Q: What are the two sequences?

A: The target, an aldehyde-activating protein from Myxococcota or possibly one domain of it, is: MADHAAPIMLDGACHCGALMIQLHTAREPSALPVRTCGCGFCRKHRPRYTSDPAGHVTITAREEASLSRYRFGLRLADFLICRSCGVFVAAFEPGEPGRAVLNLEVLARAAELTGIPTQFTEYDAEDVGTRTARRARAWTPATLRIS

The starting binder, a nanobody, is: QVQLQESGGGLVQAGGSLRLSCAASERTISSYIVGWFRQGPGKEREFAAAIDPDGDSTYYADSVKGRFTISRDNDKNTVYLQMNSLKPDDTAVYYCAAGLGPLFLETGKESYVNYWGQGTQVTVSS

In silico complex, binder last:
């Protein structure tokens, strides 16, 4: 087994700072996956997604009024958009634990997430069971907090 | 992860100048808005000055405009506060602060600050 770096915390935020991200990971930023999605929502936002199933992410809304939760399709996840500045920060699926995939562009160190070829994905044909199982394997354990 | 260390404080006579430095432990500080807050004796900590990541925009509290100049050198991971025409009312502990969005600049809300330095004392004698 390769030596693991001590866990690190990667900060992120929407443009105005009202939605904040704290990703705890034992992976170097260059080793985090980068994925894109071809669905109608993602084509309009063009996020580059990252996640760490062995990590943890806290998503904090500093002001409740700044948090928009948008659902579509199977309506399993909240797509979290800052109502104040319009930035899409993450998709969050509630649960025990919750799980999230992040728009990596909101991370302060986003430029360092370049070490793995970007994976194109499209999941429109999945049913609930398939989608839930995939997200359990691929997404980051997550907490959503209103401060 | 980012650690901030202030330096350059000290004792100065009124009308004098000091230059404070805030050195960051990591190059990623170049992605943050960096600023200075100060806390005078018996007062609440207040915003003094800030500079955006690119250095294109600077922000100052009314009490320091025209006397203080903030700048940054991203190659050195350092932000500077040049303080001229110092007054006894400028006596304070000066804290370097870093945040990811402009709201801490415009509202003064300390809860939006991601990292704080330990502070450096500036004392202005009459």
């Amino acid at each position: 087994m390769a030596d693991h770096a001590a866990p690190i915390m990667l900060d992120g935020a929407c443009h105005c700072g009202a939605l904040m991200i704290q990703l705890h990971t034992a992976r170097e930023p260059s080793a985090l996956p980068v994925r894109t999605c071809g669905c109608g929502f993602c084509r309009k936002h063009r996020p580059r997604y990252t996640s760490d199933p062995a990590g943890h992410v806290t998503i904090t809304a500093r002001e409740e009024a700044s948090l928009s939760r948008y659902r579509f399709g199977l309506r399993l996840a909240d797509f979290l958009i800052c109502r104040s500045c319009g930035v899409f920060v993450a998709a969050f699926e509630p649960g025990e634990p919750g799980r999230a995939v992040l728009n990596l562009e909101v991370l302060a160190r986003a430029a360092e997430l370049t070490g793995i070829p970007t994976q194109f994905t499209e999941y429109d044909a999945e049913d609930v069971g398939t989608r839930t199982a995939r997200r359990a394997r691929a997404w980051t354990p997550a907490t959503l907090r209103i401060s | 992860q980012v650690q901030l260390q202030e330096s350059g404080g000290g004792l100065v006579q009124a009308g004098g100048s000091l230059r404070l430095s805030c050195a960051a432990s990591e190059r990623t500080i170049s992605s943050y808005i960096v600023g200075w807050f100060r806390q005078g004796p018996g007062k609440e900590r207040e915003f003094a000055a800030a500079i955006d990541p690119d250095g294109d925009s600077t922000y100052y509290a009314d009490s320091v405009k025209g006397r203080f100049t903030i700048s940054r050198d991203n190659d050195k991971n350092t932000v500077y506060l040049q303080m001229n025409s110092l007054k006894p009312d400028d006596t304070a502990v000066y804290y370097c602060a870093a945040g990811l969005g402009p709201l801490f600049l415009e509202t003064g809300k300390e809860s939006y600050v991601n990292y704080w330095g330990q502070g450096t004392q500036v004392t202005v004698s009459s």

Q: Where is the site?

A: Numbering each chain sequentially, it covers the target's strand residues M9, D11 to A13, M20 and I21, loop residues C14 to A18, R62, E63, A108, R109 and S147, and helical E112. All structures and binding effects here are computed predictions, not measurements. Each candidate is compared with its parent, the best design so far.

Q: The starting binder has no reliable pose, so its CDR1 residue Y32 has no assignable contacts. Is Y32L deleterious to binding?

A: Yes, it is predicted to be deleterious, and is dropped. The pose remains uncertain, so contacts cannot explain why.

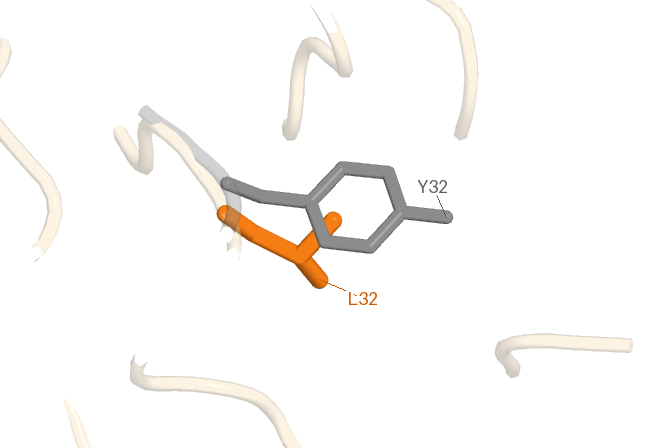
Y32L, with the old binder overlaid on the new pose, the old side chain gray, the new one orange, and no target residue (blue in these close-ups) near enough to draw. Throughout, dashed lines are the polar contacts of just the one model drawn; a bond that most other predictions lack is treated as absent in the text.

Q: If the parent acquires L100Y and S111W, at two CDR3 positions also without known partners, which way would binding move?

A: Downward, by prediction, so neither stays. The two aromatic rings bring no dependable pose, and their effects cannot be separated.

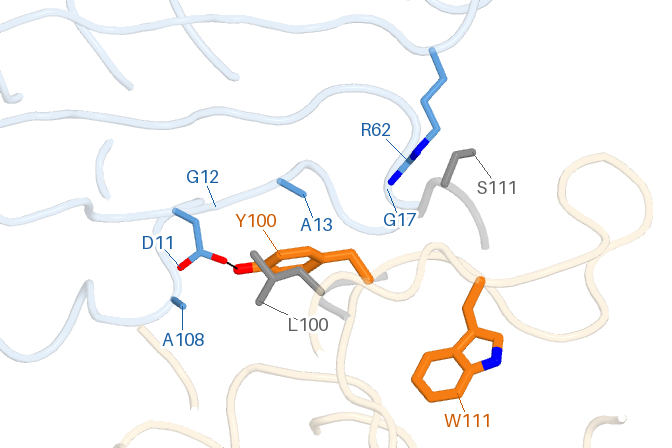
L100Y and S111W with the target's D11, G12, A13, G17, R62 and A108.

Q: What's the binding outcome of L103P with S111V, again in CDR3 with no established contacts?

A: A predicted reduction, and the starting design remains the parent. Proline restricts the backbone and removes its NH, but without a settled pose the cause is unclear.

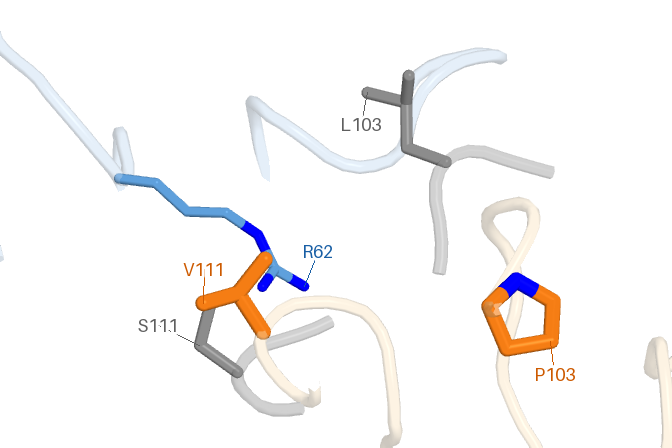
L103P and S111V near the target's R62, with the old binder overlaid on the new pose.

Q: Is S111R alone, replacing that same unplaced serine, deleterious?

A: No, it is predicted to be advantageous, and this becomes the parent. A credible pose appears, with R111 forming a salt bridge to the target's E63, packing against it, and hydrogen-bonding through its backbone to the target's R62. A long, positive side chain probably helps anchor CDR3 at that acidic residue.

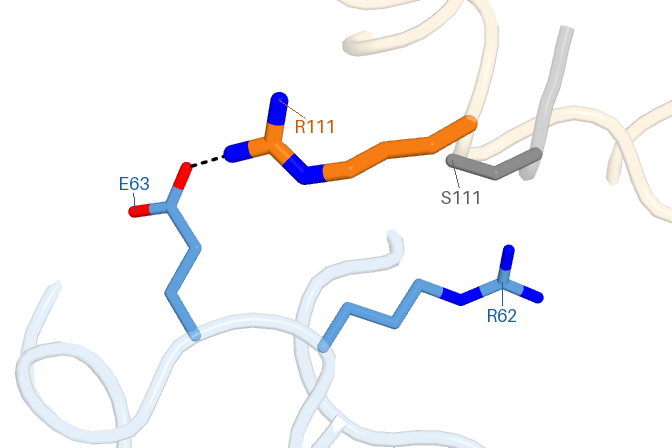
S111R beside the target's R62 and E63.

Q: The binder's K109 also forms a salt bridge with E63. If K109M and R111S replace both bridging residues, where would binding go?

A: Probably nowhere; the prediction stays flat and the parent is kept. S111 has no lasting contact, but M109 and the binder's L103 now lie against the target's R62. The binder's Y112 trades the target's G17 and a hydrogen bond to E63 for M20, while L103 leaves the target's C16. The new packing may offset the lost charge pairs.

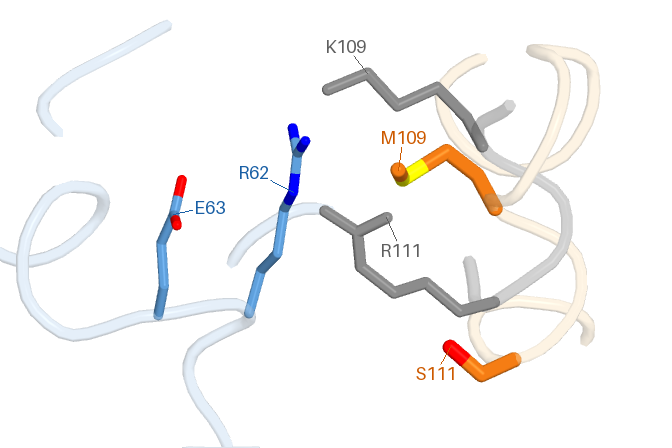
R111S and K109M with the target's R62 and E63.

Q: The binder's Y32 hydrogen-bonds to the target's D11. What's the outcome of Y32S?

A: A large predicted reduction, so tyrosine stays. The pose becomes unreliable. Serine keeps a hydroxyl but is probably too short to deliver it to D11, and it lacks the ring's bulk.

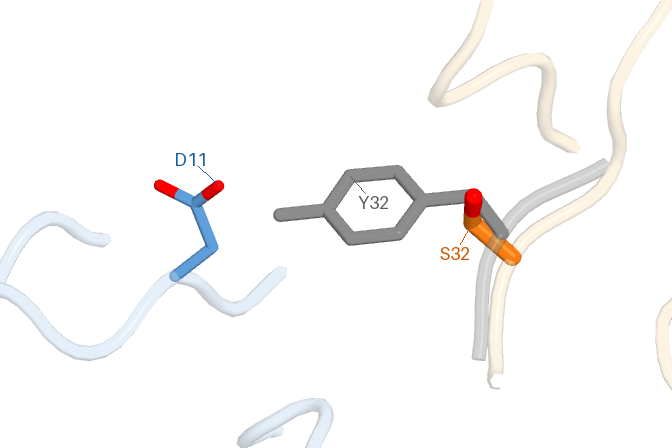
Y32S and the target's D11, with the variant overlaid on the earlier pose.

Q: In CDR3, P102 rests against the target's C16, and N114 only grazes its D11, M20 and R62. Is P102M with N114Q deleterious?

A: No, the pair is predicted to help, and both carry forward. M102 makes backbone-to-backbone hydrogen bonds with the target's H15 and C16, while Q114 hydrogen-bonds to D11 and packs against M20. The binder's K109 loses its salt bridge, and its Y112 leaves G17. Replacing proline frees a backbone NH and glutamine reaches farther than asparagine, so either change could be responsible.

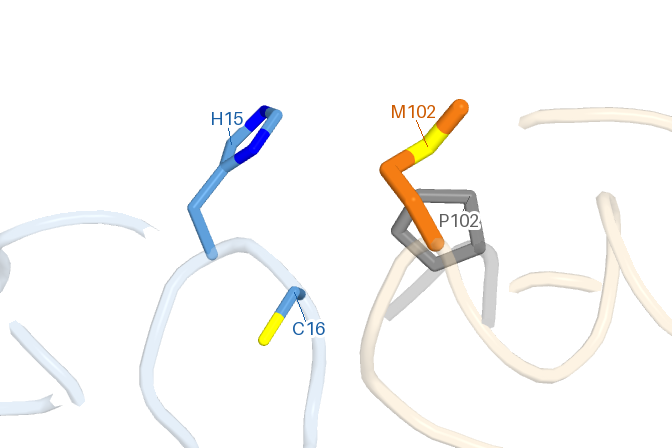
P102M next to the target's H15 and C16.

Q: The binder's G101 brushes the target's C14 to G17, and its Y115 packs against and hydrogen-bonds to D11. With G101F and Y115S, which way would binding move?

A: Sharply downward in the prediction, and both are discarded. No trustworthy pose remains. A phenyl ring may not fit where glycine approaches the target loop, though the lost tyrosine could also matter.

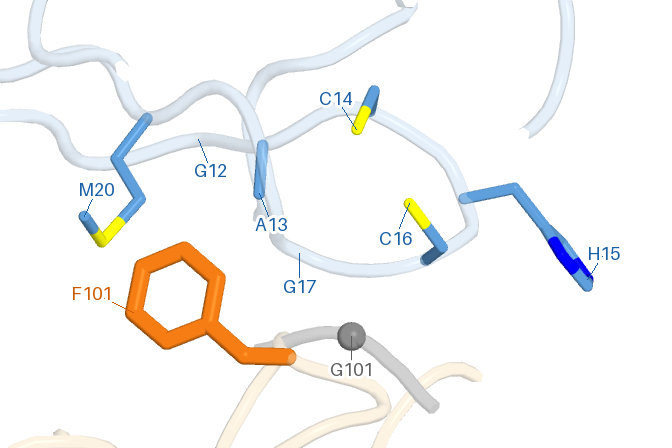
G101F with the target's G12 to G17 and M20.

Q: What's the outcome of Y115I alone, replacing that tyrosine against D11?

A: A predicted improvement, giving a new parent. I115 hardly reaches D11, but the binder's Q1 gains contacts with the target's P7 backbone and I8, and its Y112 packs on M20. The binder's S31 lets go of the target's A108, and Y112 loses a backbone hydrogen bond to R62. The smaller side chain may let the binder settle differently, although the contacts offer no clear explanation.

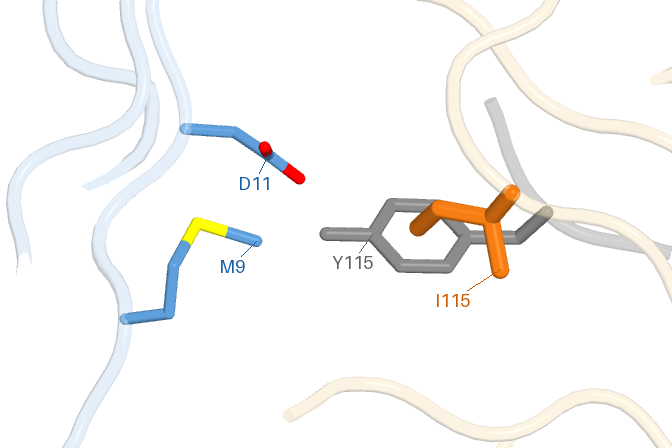
Y115I near the target's M9 and D11.

Q: In CDR1, E26 just skims the target's R109, and T28 packs against it. Is E26D with T28I deleterious?

A: No, the prediction is favorable, and both join the parent. D26 forms a salt bridge with R109, and I28 covers the target's A108 as well as R109. The binder's Q1 moves from P7 and I8 to a hydrogen bond with D11. A better-placed charge and added nonpolar surface are both plausible contributors, and neither is tried alone.

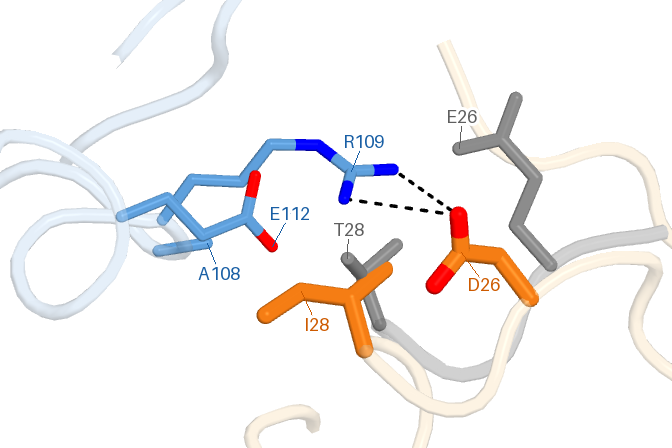
T28I and E26D with the target's A108, R109 and E112.

Q: G101 still lightly contacts the target's C14 to G17, and M102 pairs with the backbone of H15 and C16. If the parent acquires G101T and M102Y, where would binding go?

A: Far downward, as modelled, so the parent stands. The pose is again uncertain. Both candidates that replace G101 fare badly, suggesting a need for glycine's small size or flexibility, but each carries a second change.

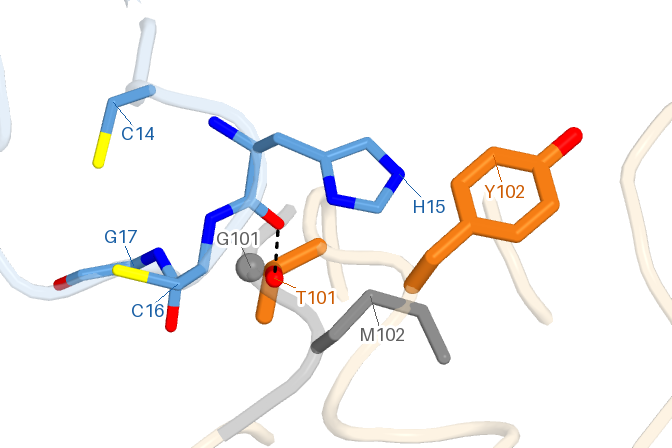
G101T and M102Y beside the target's C14 to G17.

Q: The binder's R111 now bridges to E63, packs on R62, hydrogen-bonds to R62 through its own backbone, and bonds to the target backbone at R62 and S147. What's the outcome of R111K?

A: No meaningful predicted shift, and arginine is retained. Lysine keeps the salt bridge and the bond from its own backbone. Charge and reach therefore seem to matter more than arginine's extra contacts.

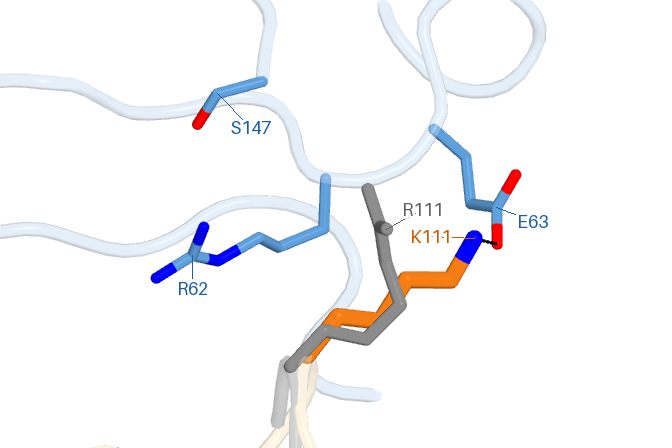
R111K with the target's R62, E63 and S147.

Q: The binder's Y32 bonds to D11 and packs on A108, while its Y112 lies against M20, R62 and E63 and hydrogen-bonds to E63. Is Y32T with Y112H deleterious?

A: Yes, severely so in the prediction, and both tyrosines stay. The binder has no dependable pose. Each replacement is shorter and may fall short of its acidic partner, but their shares of the loss are unknown.

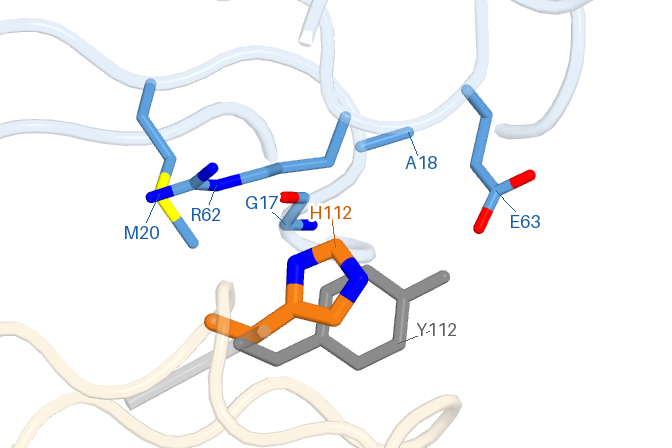
Y112H with the target's G17, A18, M20, R62 and E63, the variant overlaid on the earlier pose.

Q: With only Y112N, replacing that ring against M20, R62 and E63, which way would binding move?

A: Steeply downward, by prediction, so it is rejected. N112 makes only glancing contact with the target's G17 and R62, and the binder's R111 loses its backbone hydrogen bond to R62. The ring probably both fills this patch and steadies its neighbor, which a small polar group cannot do.

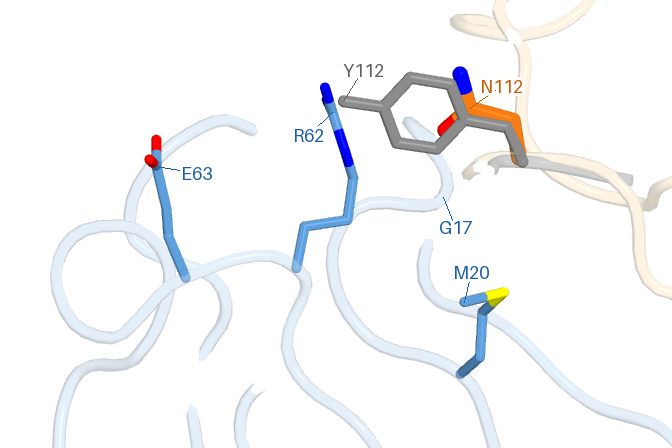
Y112N among the target's G17, M20, R62 and E63.

Q: The binder's I115 scarcely meets D11. What's the outcome of the reversion I115Y?

A: A predicted reduction, so isoleucine remains. Y115 and the binder's Q114 both gain hydrogen bonds to D11, but Q1 loses its contacts with D11 and the target's M9, and Y112 stops packing on E63. Tyrosine may displace Q1, which would make its own hydrogen bond a poor trade.

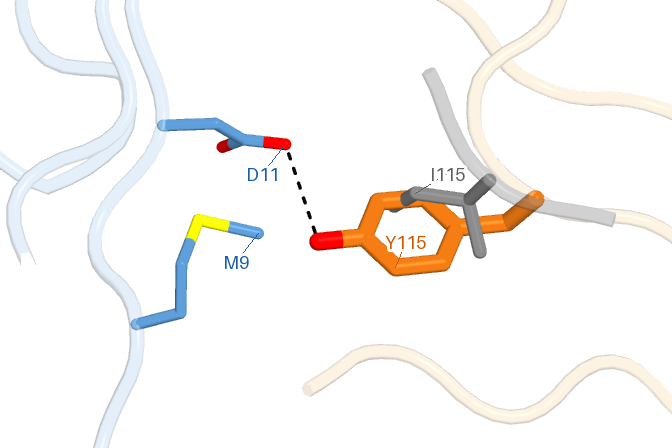
I115Y near the target's M9 and D11.

Q: Is R111S by itself deleterious, given arginine's contacts with the target's R62, E63 and S147?

A: Yes, it is predicted to be, and R111 stays. Serine still packs on R62 and bonds to it through the backbone, but the salt bridge is gone. The binder's Y112 also loses E63, and Q1 loses its bond to D11. This supports a role for the positive charge. The earlier neutral result with serine involved a different parent and K109M, which may have compensated.

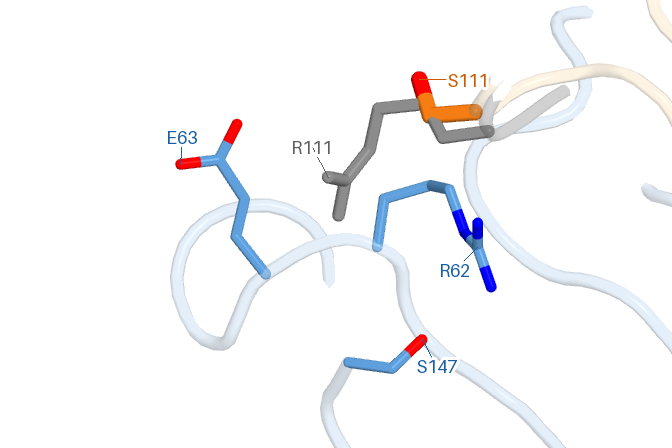
R111S with the target's R62, E63 and S147.

Q: The binder's L103 pairs backbones with the target's C16 and packs on C16 and A18. If the parent acquires L103D, where would binding go?

A: Downward, most likely, and leucine is kept. D103 holds both C16 contacts but loses A18. The binder's R111 loses its bond to S147, and Y112 loses its R62 packing and E63 hydrogen bond. A short, charged side chain probably suits this nonpolar spot poorly and unsettles the loop.

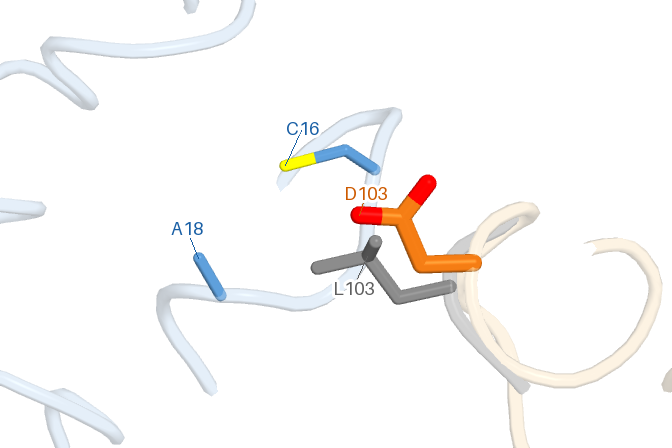
L103D beside the target's C16 and A18.

Q: The binder's L100 sits against the target's D11, G12, A13 and A108. What's the outcome of L100Q?

A: A predicted reduction, leaving the parent unchanged. Q100 keeps the last three contacts and adds a hydrogen bond to the backbone of the target's V106, but loses D11. That bond may not repay the cost of burying an amide among small, nonpolar residues.

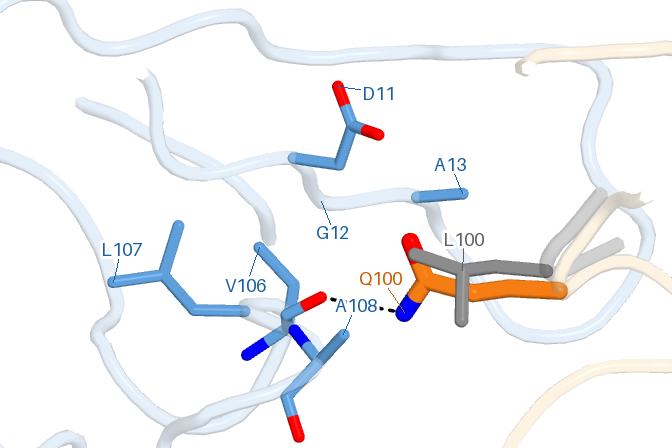
L100Q with the target's D11 to A13 and V106 to A108.

Q: Which design is best overall?

A: The one carrying E26D, T28I, P102M, S111R, N114Q and Y115I. It is predicted to bind far better than the start, with a confidently modelled interface. Its sequence is: QVQLQESGGGLVQAGGSLRLSCAASDRIISSYIVGWFRQGPGKEREFAAAIDPDGDSTYYADSVKGRFTISRDNDKNTVYLQMNSLKPDDTAVYYCAAGLGMLFLETGKERYVQIWGQGTQVTVSS

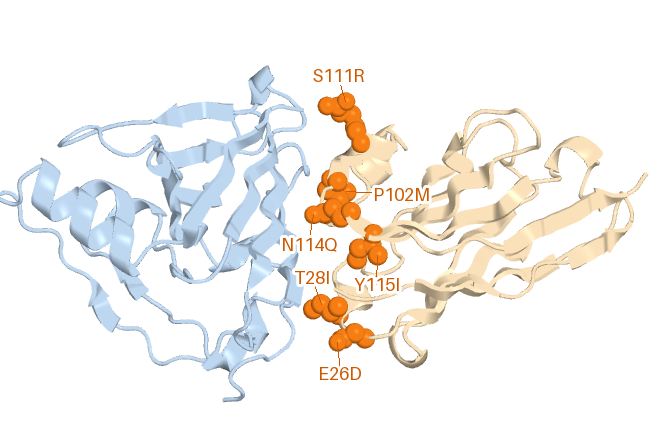
The final complex, with the target pale blue, the binder pale orange and the side chains that differ from the start as orange spheres.

Q: What does this target want from a binder?

A: The predictions favor a CDR3 that spans the target from D11 to E63. That means a long positive residue at binder position 111 for E63, tyrosine at 112 against M20, R62 and E63, and leucines at 100 and 103 on the patches around A13 and A18. The backbone at 102 and 103 pairs with the target's H15 and C16.

In CDR1, they favor tyrosine at 32 reaching D11, which the binder's Q1 also engages. Support for the binder's D26 and I28 at the target's R109 and A108 comes only as a pair, as does support for M102 and Q114, the latter ending against the target's M20 and G12 backbone.

They argue against shrinking the binder's Y32 or Y112, putting polar side chains at 100 or 103, removing the charge at 111 alone, restoring tyrosine at 115 and, less certainly, enlarging G101. An extra hydrogen bond is not favored when it costs packing or disturbs neighboring contacts.